Binder mutations against a hemerythrin domain-containing protein

The target is a hemerythrin domain-containing protein from Gammaproteobacteria.

Target sequence: MTTIAELHRRRRDIVETASVIDNLLTPEQLSVNAIAKVTHILLCDLCEMVTEHLAGEHKDLYPSLLTHEESSVNNMAWGLINNDKLLKPEFSQYKRKWLKDCEFQFTDAFIEDTRGVLKSLKQRMDLEKTTVIPKLEKAEIFATA

Starting minibinder sequence: MKKKRRFRELLKEMEKEDKEALKVLKKNKNSEDSREDFFQKLYDKVIEARSSGGSRSRREAMRIVRRWVRLYLQIIQ

Predicted complex (target, then binder):
Amino acid sequence: MTTIAELHRRRRDIVETASVIDNLLTPEQLSVNAIAKVTHILLCDLCEMVTEHLAGEHKDLYPSLLTHEESSVNNMAWGLINNDKLLKPEFSQYKRKWLKDCEFQFTDAFIEDTRGVLKSLKQRMDLEKTTVIPKLEKAEIFATA
Amino acid sequence: MKKKRRFRELLKEMEKEDKEALKVLKKNKNSEDSREDFFQKLYDKVIEARSSGGSRSRREAMRIVRRWVRLYLQIIQ
Repeated sequence: MTTIAELHRRRRDIVETASVIDNLLTPEQLSVNAIAKVTHILLCDLCEMVTEHLAGEHKDLYPSLLTHEESSVNNMAWGLINNDKLLKPEFSQYKRKWLKDCEFQFTDAFIEDTRGVLKSLKQRMDLEKTTVIPKLEKAEIFATA
Repeated sequence: MKKKRRFRELLKEMEKEDKEALKVLKKNKNSEDSREDFFQKLYDKVIEARSSGGSRSRREAMRIVRRWVRLYLQIIQ
């Protein structure tokens, strides 16, 4: 069952994981093989969390928002859907390009691409924190527990 | 006992090794070998935890990973 507390937990886990990755994302740190291996696991875990989070929103959230009587709730849903059209392909291309193998070496291209994906993800999570979750609470769409 | 290790036991083991690994890291914080050792132990424990449990165990293991990495970052700052 999806609750506001569960949405907060998922959002927090994603943001925390992204932040830890950002702090490891330097040539100095990634030149240490074990750090690079842990960074790779963190990125894979982040990918799973994001995939599950967006799929859960599509399944459990969007139908309720799109059928809601208030136009501001409907408009919010369309904003999320439009963001999905940009975020999902960016994330999928990133995974295909960089996360197919268990072994990788860092490059400037890897660091740049990863920072870009993390930025897009953090922007989505911030939108959820500052707009989506408060509006769900106001409209009483999910249980607050 | 042929079944998977209990996740609670793994967490206790990681906590003990966490304290010892941090002591070694603090004494040798500029050493690449010391950073390699710290993260290799972290990697091995996380892999074991992820393969021995379900999604709850995976989430807890990754929370531990984030905690260890944050402590590491505090030390090398």

All structures and outcomes here are computed predictions, and none has been checked by experiment.

What do F39Y, V46I and R70L do to the starting design?

Result: The modelled interaction gets much weaker. Binder Tyr39 keeps the contacts with target Ala34, Ile35 and Val38 and adds Leu24, while Ile46 and Leu70 keep their predecessors' partners. However, binder Glu36 loses its hydrogen bonds to the target backbone. Extra bulk may push the helix away, though no single mutation can be blamed.

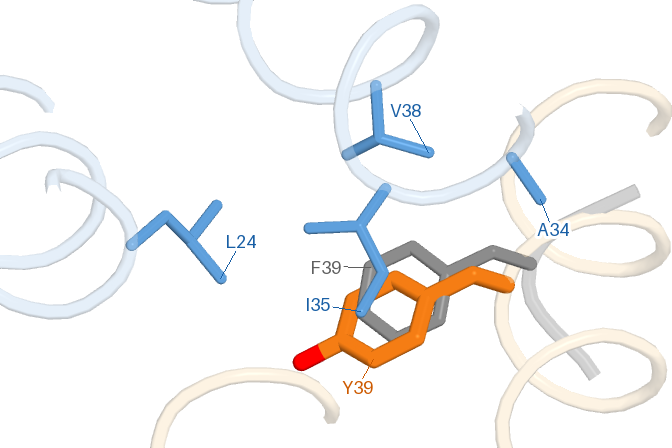
F39Y beside target Leu24, Ala34, Ile35 and Val38, with the old side chain gray, the new one orange and target residues blue. These views use one predicted model apiece and draw its polar contacts as dashes; a bond that most other predictions lack is treated as absent in the text.

How does F39G compare with the starting design?

Result: Predicted binding is stronger, and this becomes the running best. Without its ring, binder position 39 only grazes target Ala34, Ile35 and Val38. Binder Gln40 and Arg58 lose polar contacts, but Leu73 gains target Leu24 and Glu36 rests against target Asn33. Removing bulk may let the helices settle more comfortably.

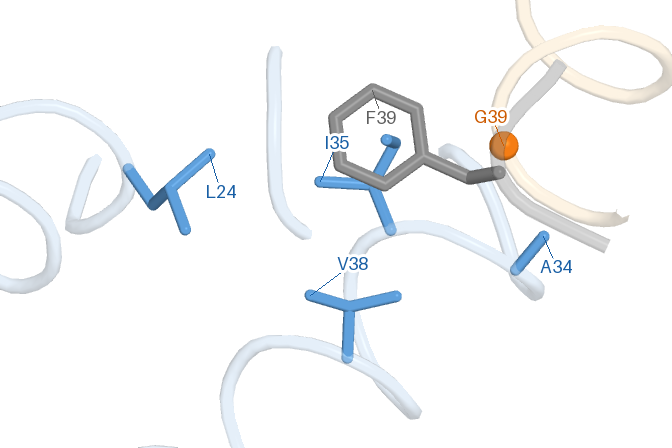
F39G with target Leu24, Ala34, Ile35 and Val38.

With Gly39 carried forward, what follows from R59K, V69T and Y72F?

Result: The combination is predicted to be highly damaging. Binder Phe72 lacks the hydroxyl that bonded to target Gln29, and Lys59 loses touch with target Asp13. Thr69 still meets target Val20 and Leu24, but brings a polar group to a hydrophobic patch. Any of these could contribute.

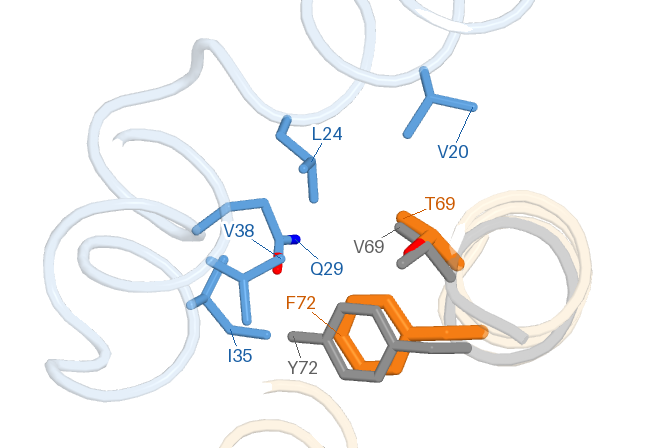
V69T and Y72F with target Val20, Leu24, Gln29, Ile35 and Val38.

What happens with R35K, in the binder's third helix?

Result: Predicted binding is weaker. Lysine preserves the salt bridge to target Glu28 but gives up arginine's contact with target Val32, and binder Glu36 loses a backbone hydrogen bond to target Asn33. In this setting, arginine's broader tip may help seat the binder against the target's loop.

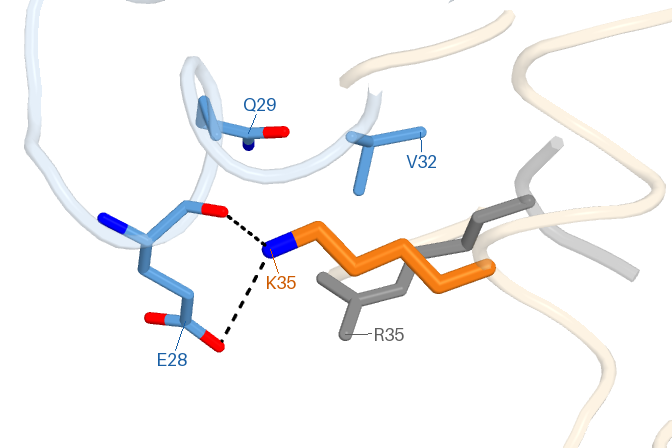
R35K with target Glu28, Gln29 and Val32.

How do E36L, L42I and R70N fare together?

Result: They are computed to be very unfavorable. Binder Leu36 still touches target Val32, but its hydrocarbon side chain cannot replace glutamate's hydrogen bonds to the backbone of target Asn33 and Ala34. Binder Asn70 scarcely reaches target Val20. These losses probably outweigh the contact between binder Ile42 and target Val38.

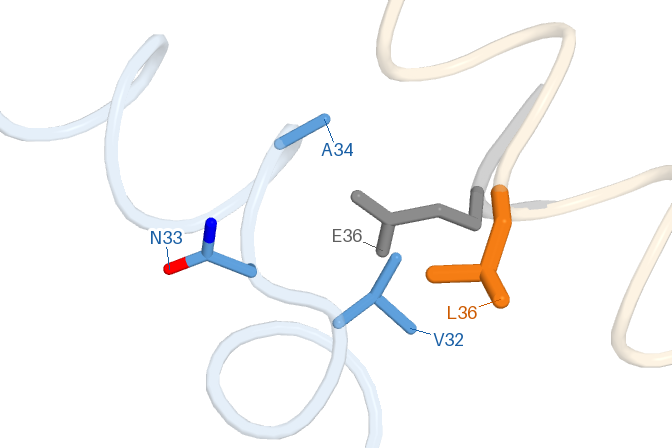
E36L with target Val32, Asn33 and Ala34.

What is the effect of G39I, Y43I and I76N?

Result: The modelled interaction gets far weaker. Binder Ile39 puts bulk back against target Ala34 and Ile35, while Ile43 loses tyrosine's contacts with target Lys37 and Ile41. Asn76 drops an already faint contact. The salt bridge from binder Arg35 to target Glu28 also goes, suggesting that the third helix shifts.

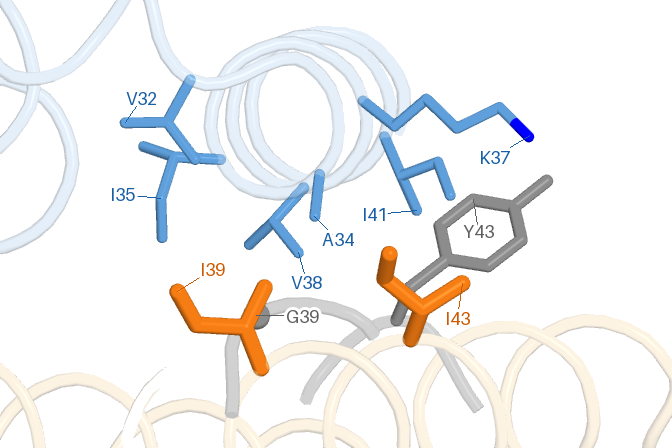
Y43I and G39I with target Ala34, Ile35, Lys37, Val38 and Ile41.

What does M62F do in the binder's fourth helix?

Result: It is predicted to be deleterious. Like methionine, the ring lies against target Asp45, and it also reaches Met49. Elsewhere, binder Glu36 stops resting on target Asn33 and Ala34, and binder Arg50 loses its salt bridge to target Glu48. The local contacts alone do not explain the decline.

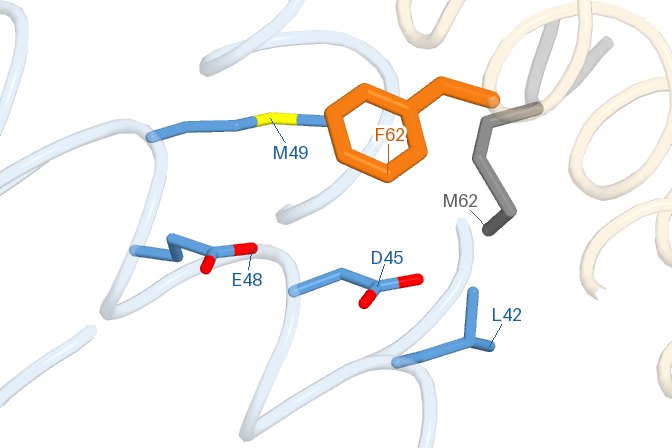
M62F with target Leu42, Asp45, Glu48 and Met49.

How does a design with E36I, Y43D and I76Q compare?

Result: Predicted binding is much weaker. Binder Asp43 forms a salt bridge with target Lys37 but abandons target Val38 and Ile41. Ile36 makes no hydrogen bonds to the target, and Gln76 remains marginal. One new charge pair apparently cannot offset these losses and the broken salt bridges of binder Arg50.

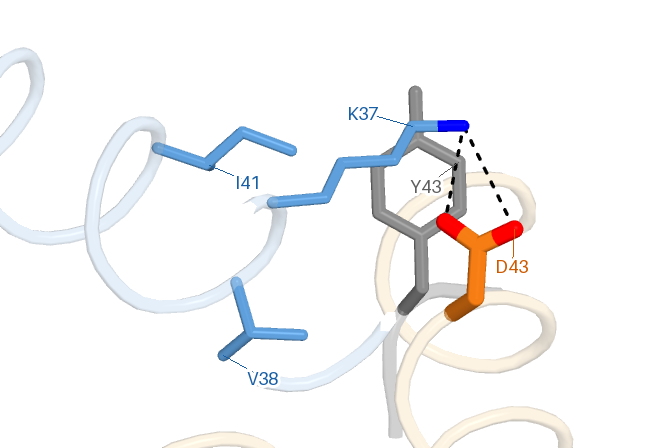
Y43D with target Lys37, Val38 and Ile41.

What about E36K alone?

Result: This mutation is computed to be unfavorable. Binder Lys36 merely brushes target Val32 and makes neither hydrogen bond to the backbone of Asn33 and Ala34. Glutamate accepts hydrogen bonds whereas lysine's side chain donates them, so the site probably prefers an acceptor.

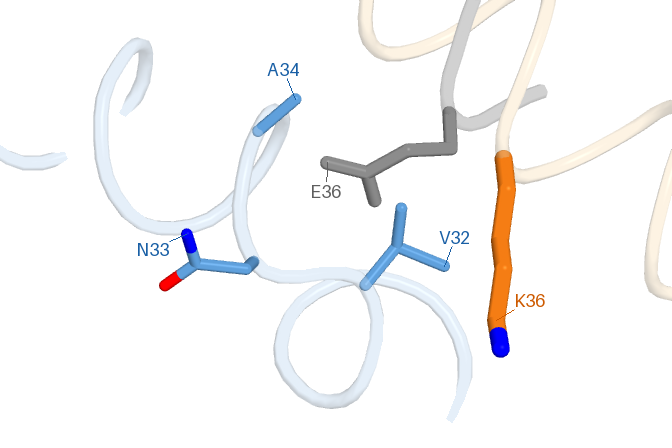
E36K with target Val32, Asn33 and Ala34.

What comes of L42A, R59K and L73K?

Result: Together they are predicted to be severely damaging. Binder Lys73 gives up leucine's close fit against target Asn23 and Leu24, and Ala42 has no lasting contact. Binder Lys59 pairs with target Asp13, but Arg63 and Arg66 lose their bridges to it, so the new pair may simply displace others.

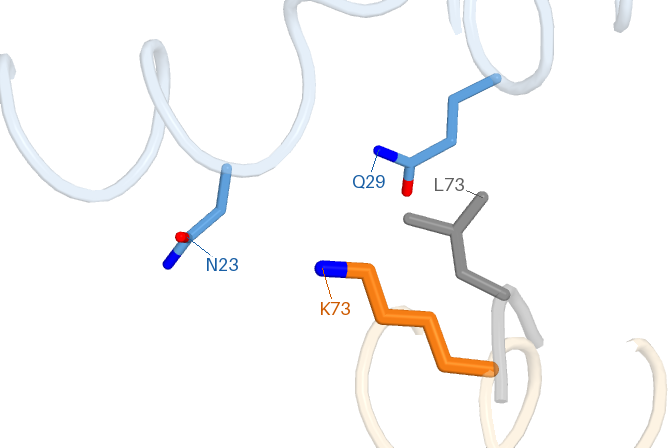
L73K with target Asn23 and Gln29, the old binder overlaid on the new pose.

How does the complex respond to R35E, I47L and R66E?

Result: The modelled interaction gets far weaker, and the binder can no longer be placed reliably. Binder Arg35 and Arg66 previously paired with target Glu28 and Asp13, so glutamates there would plausibly be repelled. The part played by I47L, at a position that only grazed target Ile41, is unknown.

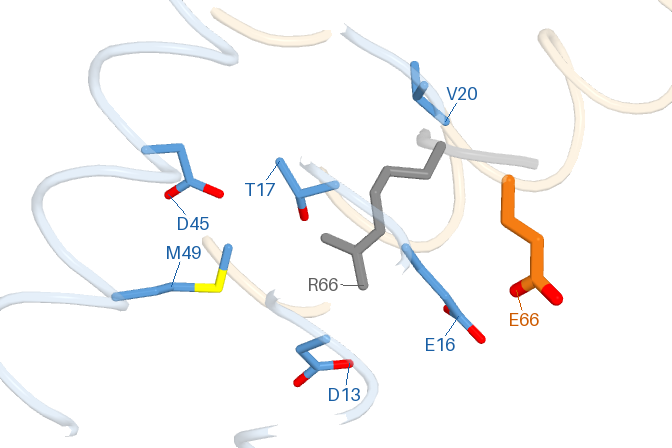
R66E with target Asp13, Glu16, Thr17 and Val20, the variant overlaid on the earlier design's pose.

What do E36N, V46G and R70L do together?

Result: They are predicted to be beneficial and join Gly39 in the running best. Binder Asn36, which can still accept hydrogen bonds, keeps the one to the backbone of target Ala34. Leu70 offers target Val20 a nonpolar partner. Gly46 nearly lets go of target Ile41, perhaps allowing a closer approach, as binder Arg50 reaches target Cys44 and Gln40 bonds to target Lys37 again. The credit cannot be divided among the three.

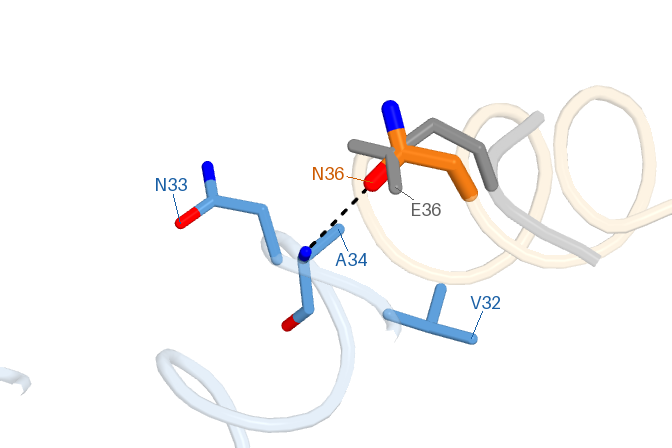
E36N with target Val32, Asn33 and Ala34.

From this running best, what is the effect of K4D, A61G and M62F?

Result: Predicted binding is about the same, so the running best stays. Binder positions 4 and 61 have no stable target contact before or after. Phe62 adds target Ile41 and Leu42 to its Asp45 contact, but binder Arg50 loses both salt bridges, which may cancel any gain.

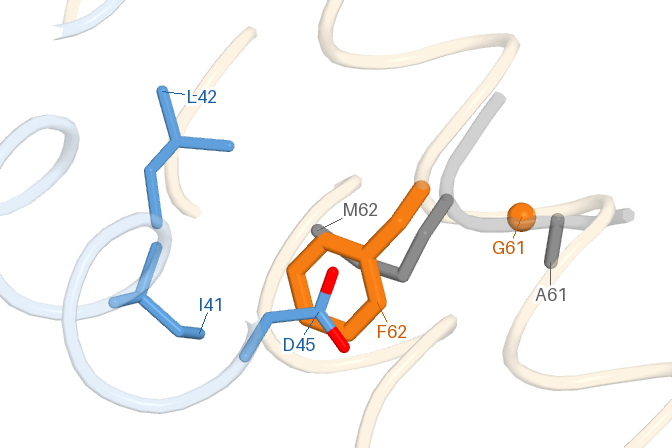
M62F and A61G with target Ile41, Leu42 and Asp45.

What if the mutations are K4D, R35K and M62F?

Result: The set is predicted to be neutral and is not kept. Binder Asp4 stays off the interface, Phe62 adds target Ile41, and Arg50 again loses its bridges. This time binder Lys35 retains both target Glu28 and Val32, which may explain why the earlier penalty is not seen.

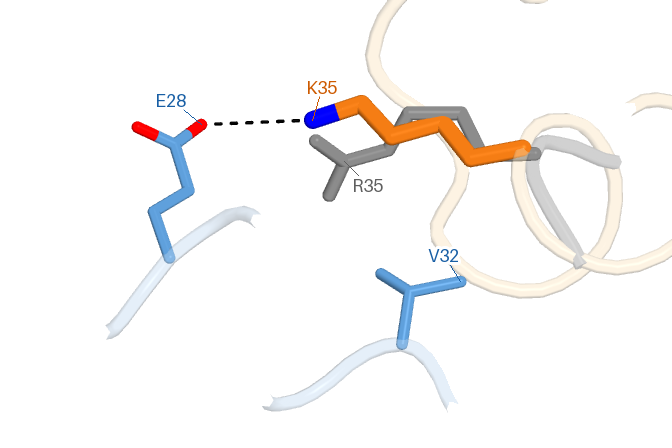
R35K with target Glu28 and Val32.

How does M62F alone fare on this running best?

Result: It is predicted to be tolerated, with no gain to carry forward. Binder Phe62 touches only target Asp45, as methionine does, while binder Arg50 loses its bridge to that residue. Since the same mutation was unfavorable earlier, its effect seems to depend on the surrounding sequence.

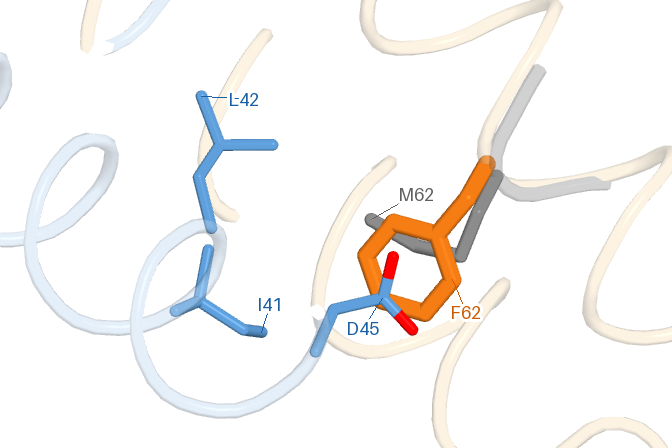
M62F with target Ile41, Leu42 and Asp45.

What does G46Y do?

Result: Predicted binding is much weaker. Binder Tyr46 presses against target Ile41 and Asp45, where glycine made almost no contact, and binder Arg50 loses target Cys44. Despite its added contacts, the large ring probably props the helices apart.

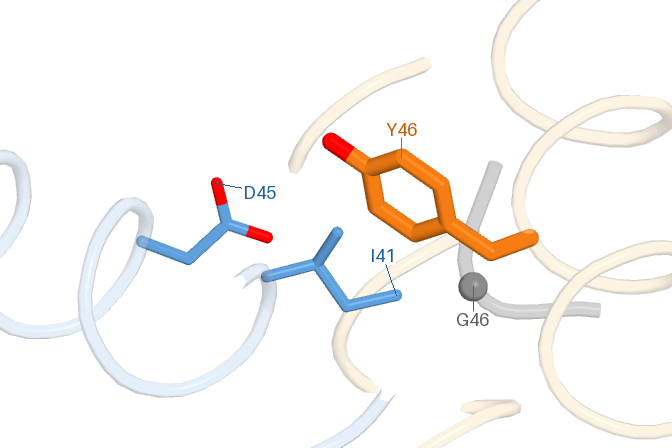
G46Y with target Ile41 and Asp45.

The best design overall carries E36N, F39G, V46G and R70L. Its interface is modelled with confidence, and its predicted binding is stronger than the starting design's.

Final sequence: MKKKRRFRELLKEMEKEDKEALKVLKKNKNSEDSRNDFGQKLYDKGIEARSSGGSRSRREAMRIVRRWVLLYLQIIQ

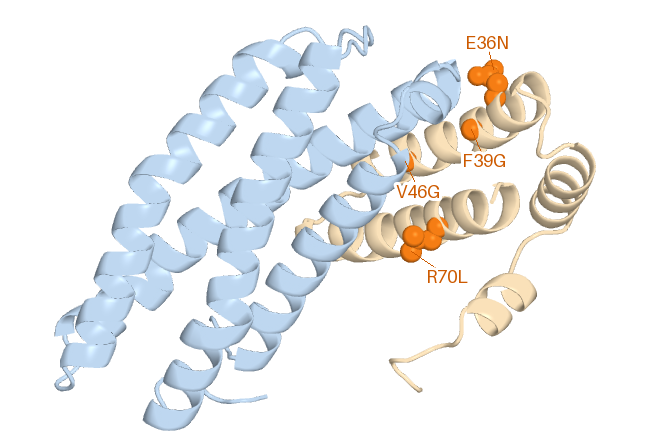
The whole final complex, with the target pale blue, the binder pale orange and side chains that differ from the start as orange spheres.

The predictions favor a binder that meets this target's acidic residues with positive charge: Arg35 for target Glu28, Arg50 for Asp45 and Glu48, and Arg59, Arg63 and Arg66 for the stretch holding Glu6, Asp13 and Glu16. They favor nonpolar side chains at binder positions 69, 70 and 73, over target Val20 and Leu24. Binder Tyr43 covers target Lys37 and Ile41, and Tyr72 bonds to target Gln29, although these preferences come only from combined mutations.

Binder position 36 is best served by a hydrogen-bond acceptor for the target backbone near Ala34, positions 39 and 46 by glycine, and position 62 gains nothing from phenylalanine. The predictions argue against bulk at 39 and 46, lysine or hydrophobic residues at 36, and acidic residues facing the target's own acids.